Scientist: The target is Glycosyltransferase 6 domain-containing protein 1-like, from Eutheria.

Target sequence: MPGTFVLFFLFHRFVDQYLQQFIQSANKHFMSGYNVIFYILMEDFSKLPPIELGPLRTFKLCIVLRQHVWKDLNYIYMRNLNIYILEHIQYEVDFLFSMTVNQIFKNNFGVEALGKSVAQLHAWWYFGHAKNFPYERSPNSAVFIPFGEGDFYYHGAIFGGTPYEVLAFIEEYKKGVQNDARSGFKSAYEHYLNKYLFINKPTKLLSPEYNWDPNFRPPPQIKHVKIEWQSKSI

Starting nanobody sequence: QVQLVESGGGLVRPGGSLRLSCAASGSHLELYSFGWYRQAPGKQRELVARIMPFGATDYADSVKGRFTISRDNAKNAVYLQMNSLKPEDTAVYYCNAVDTSADGGRYWGQGTQVTVSS

Predicted complex (target, then binder):
């Protein structure tokens, strides 16, 4: 185990507004004491802010490849993530995480979070009833989950695992989106993620402390927030 | 994309009531939290009330017990019932929506004026 990890981030449409805080906080808190490669997916490298990294940290810039017909930003970046994992990342690391840039690390996010397949429990839905979880409930969708079924609701801002397990998710995501598109249906990105994880249980669940919205009061069970989720005006 | 349209503002006497409405349009609105913010002239915009996708609510201390936020998911509408209005409640009131999913977008309406005056 070389201790090399990829902090890979899923596109957020305001990457230039969030990226510096995200990377600077990850530089400090993510896998401290281990080798980390930050893969940064961008459409326009001129928007890269100044980045200063400590020891054991490097970054790689990845151009986002876009076809004219693709309108779904999540689909575009998942296709790009697939390509970079297949061509480069799988040969460089044992574990990777995909994270959106609208997050700020507040405390240590370390090796305790590693696993073959890692998913983030959704803070807002974790304390709710499963019957109210916002799974895709239309039987017309490839990612349909019938009423009465379900166990957890996962947040799409963080997922991870071995390159093999992450590739498996991305392939099923792409197939689900394509199947729905052929029938004129489109579900939310998190619905595709949640269907996959309902069928293919993750080996590691990250508590709501790993992704918390600071605009809401934490219940007593939330004591040591690792990442604060951020939203900003479009 | 989410669009928000507020209505229901107006002029009211102290002690009176108003009900603000926010019509939301867009995809997957069940994943959103909604809120009302207000901005008085010369002041910063402040949170008044917020309602989460599963119904939990949060209120500014200055409006607790007087204002009630609610949502009707079938109509994609969010409401703010304002009772026992005071002159200090005078402001432009804005509907706000936050995508609680990974996409994380935050959207604002154009605002509706509330004036509380004798």
């Amino acid at each position: 185990m070389p201790g090399t990890f990829v902090l890979f981030f899923l596109f957020h449409r305001f990457v230039d507004q969030y990226l510096q805080q995200f990377i600077q906080s990850a530089n400090k808190h993510f896998m401290s004491g281990y080798n980390v490669i930050f893969y940064i997916l961008m459409e326009d490298f001129s928007k890269l802010p100044p980045i200063e990294l400590g020891p054991l940290r490097t970054f790689k810039l990845c151009i986002v490849l876009r076809q004219h017909v693709w309108k779904d930003l999540n689909y575009i970046y998942m296709r790009n993530l697939n390509i970079y994992i297949l061509e480069h990342i799988q040969y460089e690391v044992d574990f990777l995480f995909s994270m959106t840039v609208n997050q700020i690390f507040k405390n240590n996010f370390g090796v305790e979070a590693l696993g073959k397949s890692v998913a983030q429990l959704h803070a807002w839905w974790y304390f709710g009833h499963a019957k109210n979880f916002p799974y895709e409930r239309s039987p017309n969708s490839a990612v349909f989950i019938p009423f009465g079924e379900g166990d957890f609701y996962y947040h799409g801002a963080i997922f991870g695992g071995t390159p093999y397990e992450v590739l498996a998710f991305i392939e099923e995501y792409k197939k689900g989106v394509q199947n729905d598109a052929r029938s004129g249906f489109k579900s939310a990105y998190e619905h595709y993620l949640n269907k996959y994880l309902f069928i293919n249980k993750p080996t590691k669940l990250l508590s709501p402390e790993y992704n918390w919205d600071p605009n809401f009061r934490p219940p007593p069970q939330i004591k040591h927030v690792k990442i604060e989720w951020q939203s900003k005006s479009i | 994309q989410v669009q928000l349209v507020e209505s229901g503002g107006g002029l009211v006497r102290p002690g009176g009531s108003l009900r603000l409405s926010c019509a939301a349009s867009g995809s997957h609105l069940e994943l959103y939290s909604f809120g009302w913010y207000r901005q008085a002239p010369g002041k910063q915009r402040e949170l008044v009330a917020r309602i989460m996708p599963f119904g939990a609510t949060d209120y500014a201390d200055s409006v607790k017990g007087r204002f009630t936020i609610s949502r009707d998911n079938a109509k994609n509408a969010v409401y703010l019932q304002m009772n026992s209005l005071k002159p200090e409640d005078t402001a432009v009131y804005y509907c706000n929506a936050v995508d609680t999913s990974a996409d994380g977008g935050r959207y604002w309406g154009q605002g509706t004026q509330v004036t509380v005056s004798s």

Colleague: The structures, and every verdict on whether binding rises, falls or holds, are computed rather than measured.

Scientist: What does p.Asp103Pro, in the binder's CDR3 loop, do?

Colleague: It scores below the starting design, which remains the incumbent, our best so far. Asp103 hydrogen-bonds to target Asn74, whereas the mutant cannot be placed on the target with confidence. Proline has no side-chain group for that bond and also restricts the backbone, so either effect could be responsible.

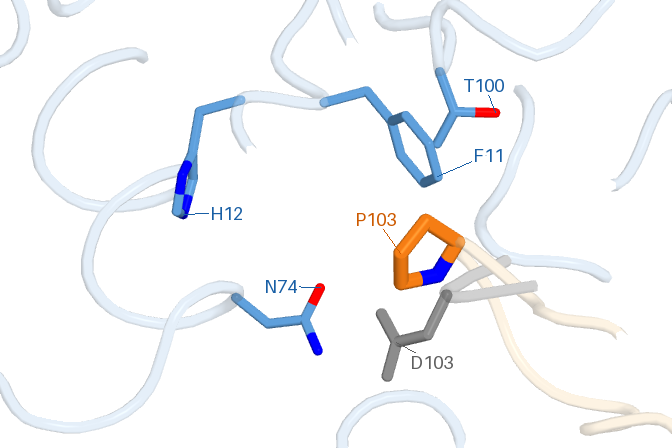
The p.Asp103Pro site, with the old side chain gray, the new one orange, and target residues including Phe11, His12 and Asn74 blue. Each close-up shows one of several predicted models, with close polar atoms joined by dashes; the discussion ignores those that don't recur across predictions.

Scientist: And p.Asp99Phe, in the same loop?

Colleague: That mutant scores far below the incumbent. Asp99 only grazes target Trp229, and the phenylalanine version has no reliable pose, so the contacts don't explain so large a drop. Perhaps the aspartate helps shape the loop.

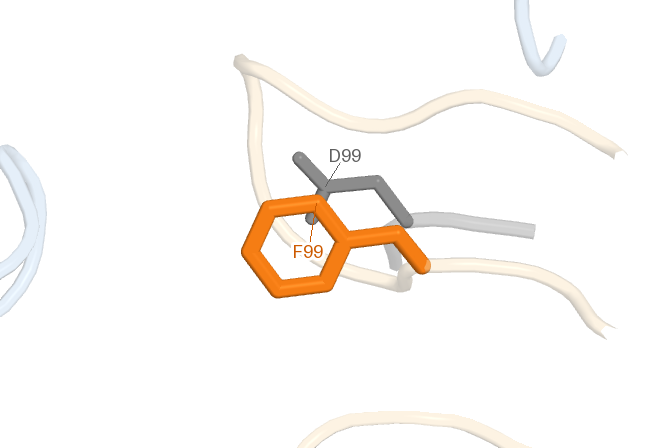
The p.Asp99Phe site, with no target residue near enough to be drawn.

Scientist: How does p.Gly104Arg fare, also in CDR3?

Colleague: It scores far below the incumbent. Gly104 brushes against target Asn102, Trp229, Ser231 and Lys232, and with arginine the binder's placement becomes uncertain. A spot occupied by glycine may have little room for a long, charged side chain.

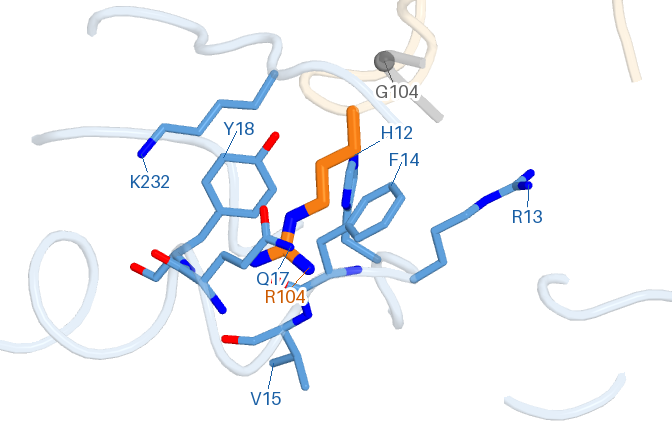
The p.Gly104Arg mutant laid onto the earlier design's pose, near target residues including His12, Phe14, Tyr18 and Lys232.

Scientist: What about p.Asp58Phe, over in CDR2?

Colleague: This one scores below the incumbent. Asp58 has no lasting contact with the target, and the mutant yields no trustworthy arrangement. The contacts leave it unclear why an aromatic ring does worse here than a small acid.

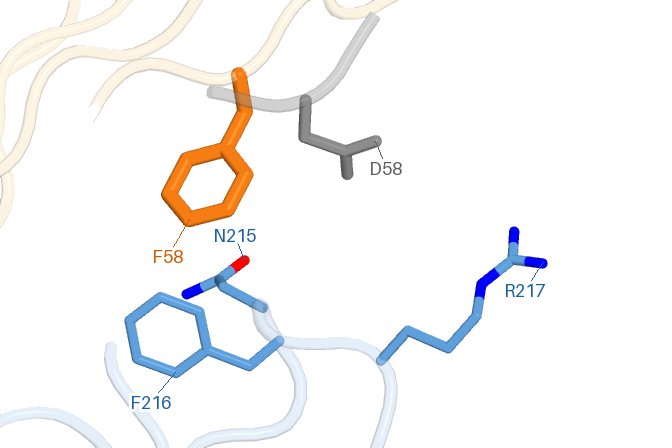
The p.Asp58Phe site with target Asn215, Phe216 and Arg217.

Scientist: Back in CDR3, what comes of p.Ser101Leu?

Colleague: Leucine scores below the incumbent's serine. Ser101 rests against target Glu190, while the mutant's contacts cannot be assigned reliably. A small polar residue plausibly suits that acidic neighbour better than a bulky hydrocarbon does.

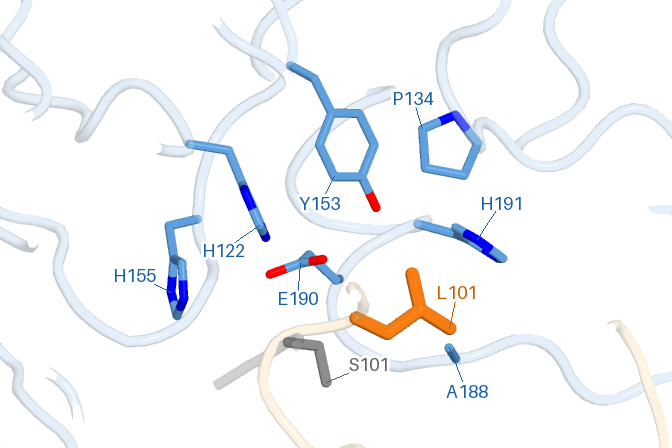
The p.Ser101Leu site among target residues including His122, Tyr153, His155 and Glu190.

Scientist: Suppose the substitution is p.Gly104Ile?

Colleague: The mutant scores below the incumbent, by less than arginine does. Glycine's light contacts around target Trp229 give way to an uncertain pose. Isoleucine is uncharged, so the shared problem may be bulk or the loss of glycine's backbone freedom.

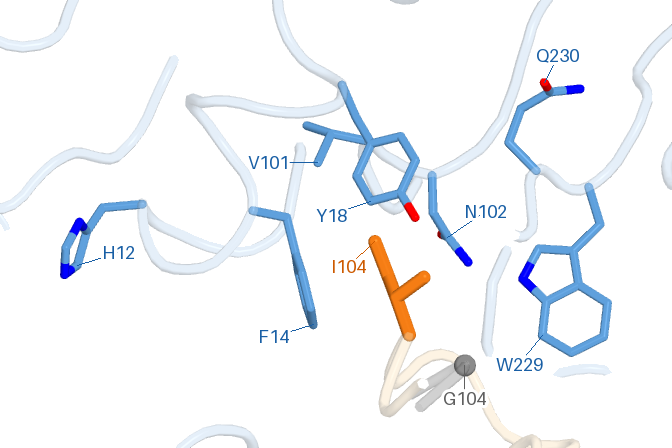
The p.Gly104Ile site with target residues including His12, Asn102 and Trp229.

Scientist: Where does p.Ala102Met, in the middle of CDR3, land?

Colleague: It scores below the incumbent. Ala102 nestles against target Gly156, Ala157 and Tyr189, and its backbone hydrogen-bonds to Glu190. No dependable pose emerges with methionine. My inference is that this niche fits a methyl group but not such a long chain.

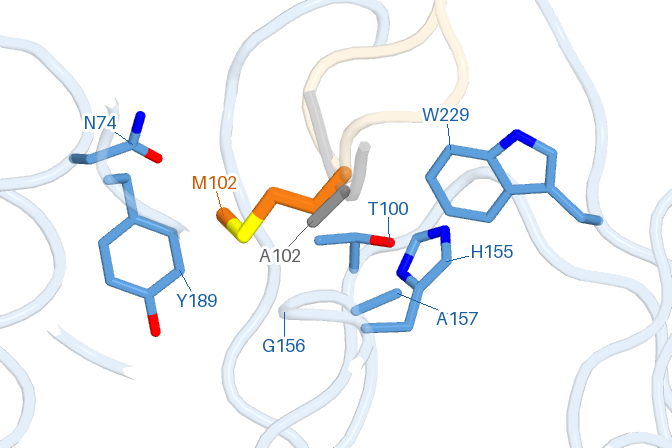
The p.Ala102Met site with target residues including Gly156, Ala157 and Tyr189.

Scientist: And p.His28Ile, in CDR1?

Colleague: That scores below the incumbent too. His28 lies against target Ser187 and Ala188 and hydrogen-bonds to the Ala188 backbone. The mutant's position is unresolved, but an isoleucine side chain cannot make that bond, which may account for the loss.

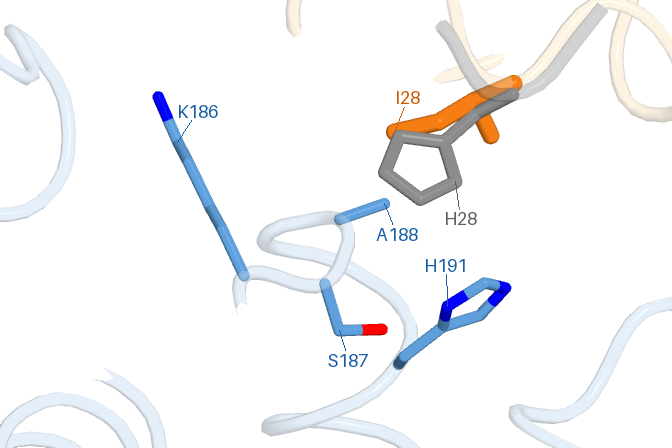
The p.His28Ile site with target Lys186, Ser187, Ala188 and His191.

Scientist: What happens with p.Gly104Lys?

Colleague: Lysine scores far below the incumbent. Where glycine sits lightly beside target Asn102 and Lys232, the mutant again has no convincing placement. All three replacements add bulk and reduce backbone freedom. The two positive ones fare worst, so their length or repulsion from target Lys232 may add a penalty.

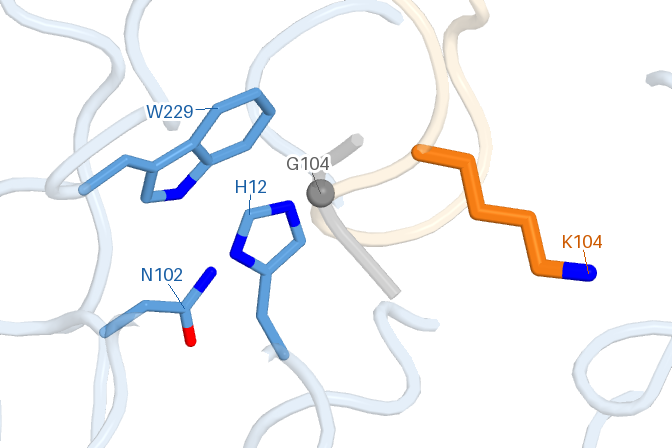
The p.Gly104Lys site with target His12, Asn102 and Trp229.

Scientist: How about p.Leu31Phe, in CDR1?

Colleague: It scores above the incumbent and takes its place. Leu31 touches only target Pro134, while Phe31 keeps that contact and also reaches Ala188 and His191. The broad, flat ring seems to cover a surface that leucine cannot span, which could explain the stronger predicted binding.

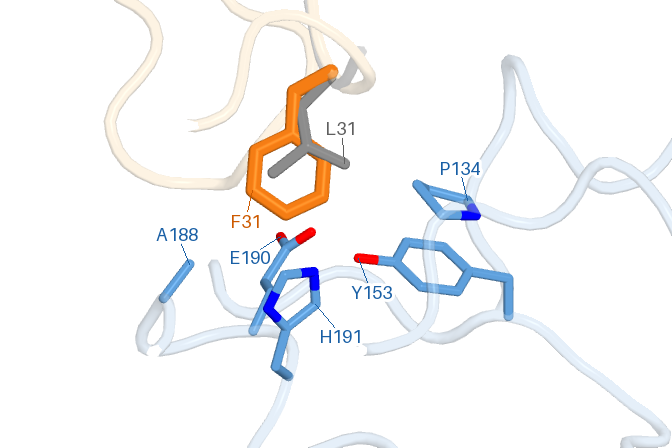
The p.Leu31Phe site with target residues including Pro134, Ala188 and His191.

Scientist: With Phe31 carried forward, what does p.Val98Ile do near the start of CDR3?

Colleague: The mutant scores above the incumbent, so Ile98 is kept as well. In the Phe31 design, Val98 only skims target Ser231, whereas Ile98 sits against target Asn215. Elsewhere, binder Ser33 and Arg50 gain contact with target Trp124, and binder Thr100 gains a hydrogen bond to target Trp125. The extra carbon may fill a gap and help neighbouring residues settle against the tryptophans.

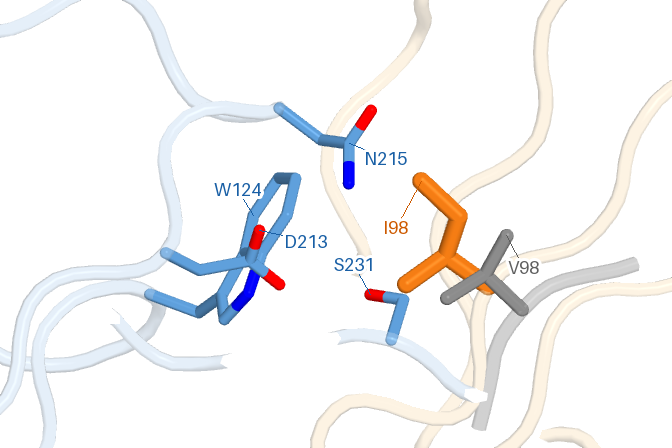
The p.Val98Ile site with target Trp124, Asp213, Asn215 and Ser231.

Scientist: What is the verdict on p.Phe54Asn, in CDR2?

Colleague: It scores about level with the incumbent and is not adopted. Phe54 leans on target Trp125. Asn54 does too, adding a hydrogen bond to the Trp124 backbone, and binder Gly104 gains a backbone bond with target Lys232. However, binder Arg50, Ile98 and Thr100 lose their respective contacts with target Trp124, Asn215 and Trp125. The gains and losses may cancel.

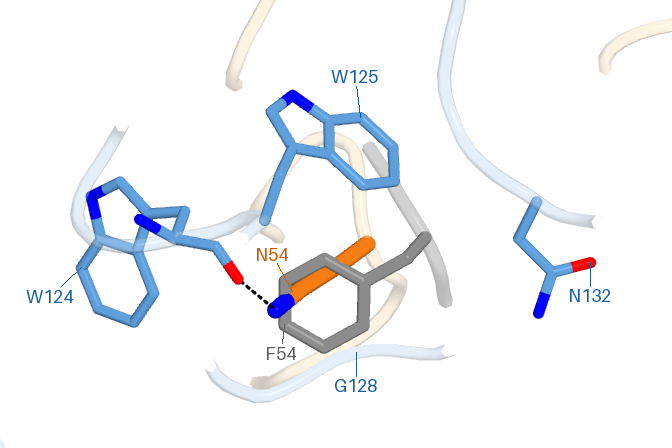
The p.Phe54Asn site with target Trp124, Trp125, Gly128 and Asn132.

Scientist: And p.Phe31Leu, restoring the original CDR1 residue?

Colleague: The reversal scores below the incumbent, so Phe31 stays. Leucine retains target Pro134 but gives up Ala188 and His191. That supports the idea that the ring's wider reach matters, with Ile98 present as well.

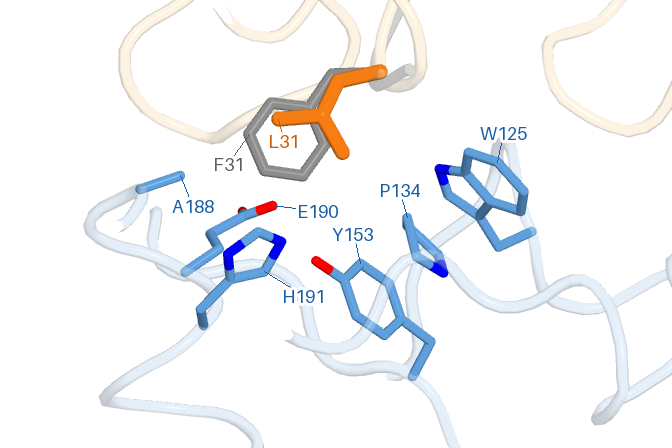
The p.Phe31Leu site with target residues including Pro134, Ala188 and His191.

Scientist: How does p.Pro53Ala, in CDR2, compare?

Colleague: It scores roughly on a par with the incumbent, which keeps its proline. Both residues lie against target Trp125, suggesting that a small nonpolar contact is enough here and that proline's rigid ring is dispensable.

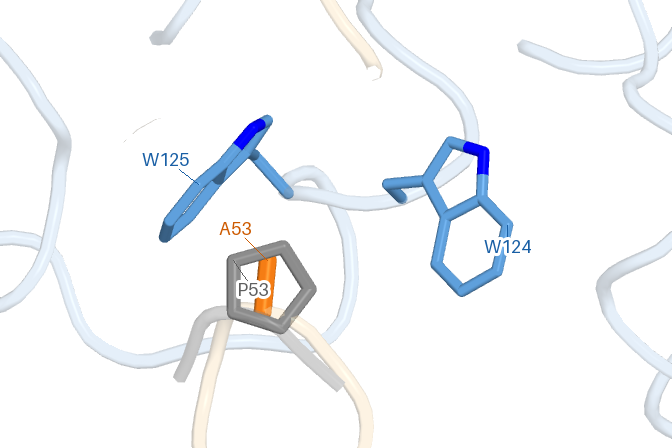
The p.Pro53Ala site with target Trp124 and Trp125.

Scientist: What about p.Thr100Arg, in the binder's CDR3?

Colleague: Arginine scores above the incumbent and is carried forward. Thr100 touches target Trp124, hydrogen-bonds to Trp125, and bonds through its backbone to His122 and His155. Of those hydrogen bonds, Arg100 keeps only the one to His122. But it lies along both tryptophans and target Asn215, hydrogen-bonds to that asparagine, and forms a salt bridge with target Asp213. Arginine probably suits this spot because its long stem can rest on aromatic rings while its positive tip reaches an acid.

Other shifts may contribute. Binder Glu30, Gly104 and Arg106 gain hydrogen bonds to target His191, Lys232 and Ser231, respectively. Meanwhile, binder Ser33 and Arg50 lose contact with target Trp124, and binder Met52 with target Phe216.

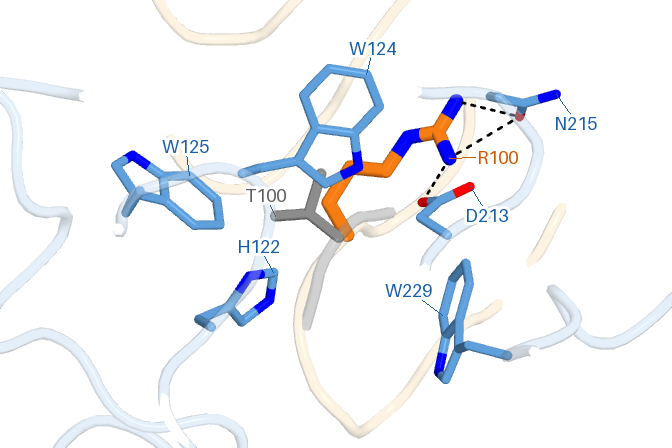
The p.Thr100Arg site with target residues including Trp124, Trp125, Asp213 and Asn215.

Scientist: And p.Asp103Glu, further along that loop?

Colleague: It scores about the same as the incumbent, so Asp103 remains. Either acid hydrogen-bonds to target Asn74 and, through its backbone, to Lys232. Binder Arg106 gains a bond to the backbone of target Ser231 and packing against Ser233, while binder Ser101 loses contact with target Glu190. Set beside the proline result, this suggests that hydrogen bonding or backbone freedom matters more here than side-chain length.

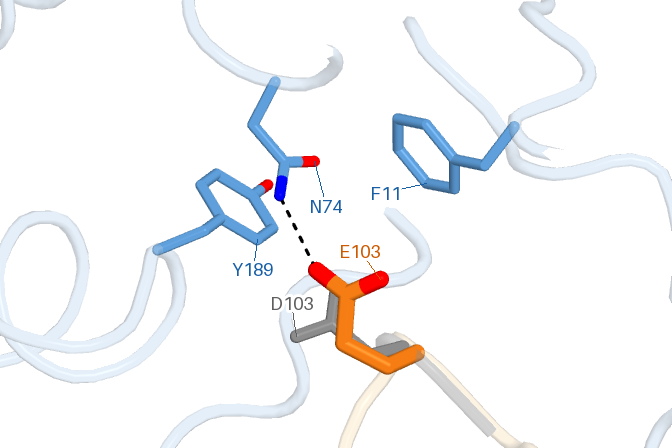
The p.Asp103Glu site with target Phe11, Asn74 and Tyr189.

Scientist: Which design comes out best overall?

Colleague: The one combining p.Leu31Phe, p.Val98Ile and p.Thr100Arg. It scores far above the starting design, with moderate confidence in its predicted interface.

Its sequence is: QVQLVESGGGLVRPGGSLRLSCAASGSHLEFYSFGWYRQAPGKQRELVARIMPFGATDYADSVKGRFTISRDNAKNAVYLQMNSLKPEDTAVYYCNAIDRSADGGRYWGQGTQVTVSS

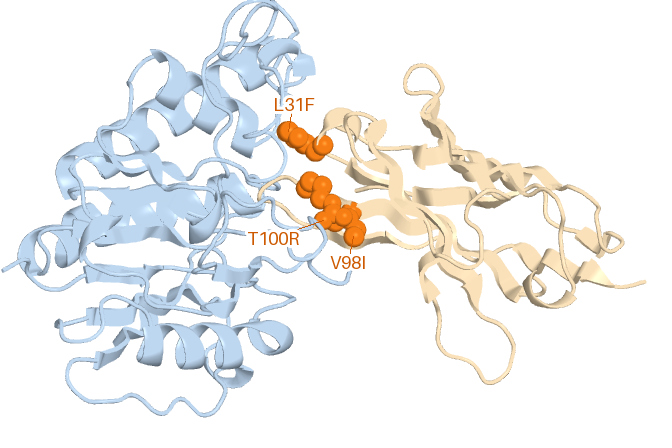
The whole final complex, with the target pale blue, the binder pale orange, and the side chains from p.Leu31Phe, p.Val98Ile and p.Thr100Arg as orange spheres.

Scientist: So what does this target want from a binder?

Colleague: The predictions favor an interface carried mainly by CDR3. They prefer arginine at binder position 100, lying along target Trp124 and Trp125 and pairing with Asp213. They also prefer isoleucine at 98, which rests on target Trp229 in the final model. Further along the loop, they favor small residues, serine at 101 and alanine at 102, then either acid at 103 for target Asn74, and glycine at 104. Binder Arg106 and Tyr107 engage the target's stretch from Ser231 to Ile234, though alternatives there are untested.

In CDR1, they favor an aromatic ring at 31 to span target Pro134, Ala188 and His191, and histidine over isoleucine at 28. CDR2 looks more tolerant beside target Trp125, accepting alanine at 53 or asparagine at 54.

They disfavor bulky replacements at binder positions 101, 102 and 104, especially long positive ones at 104, and proline at 103. They also argue against phenylalanine in place of binder Asp58 or Asp99, even though those aspartates make little or no contact with the target.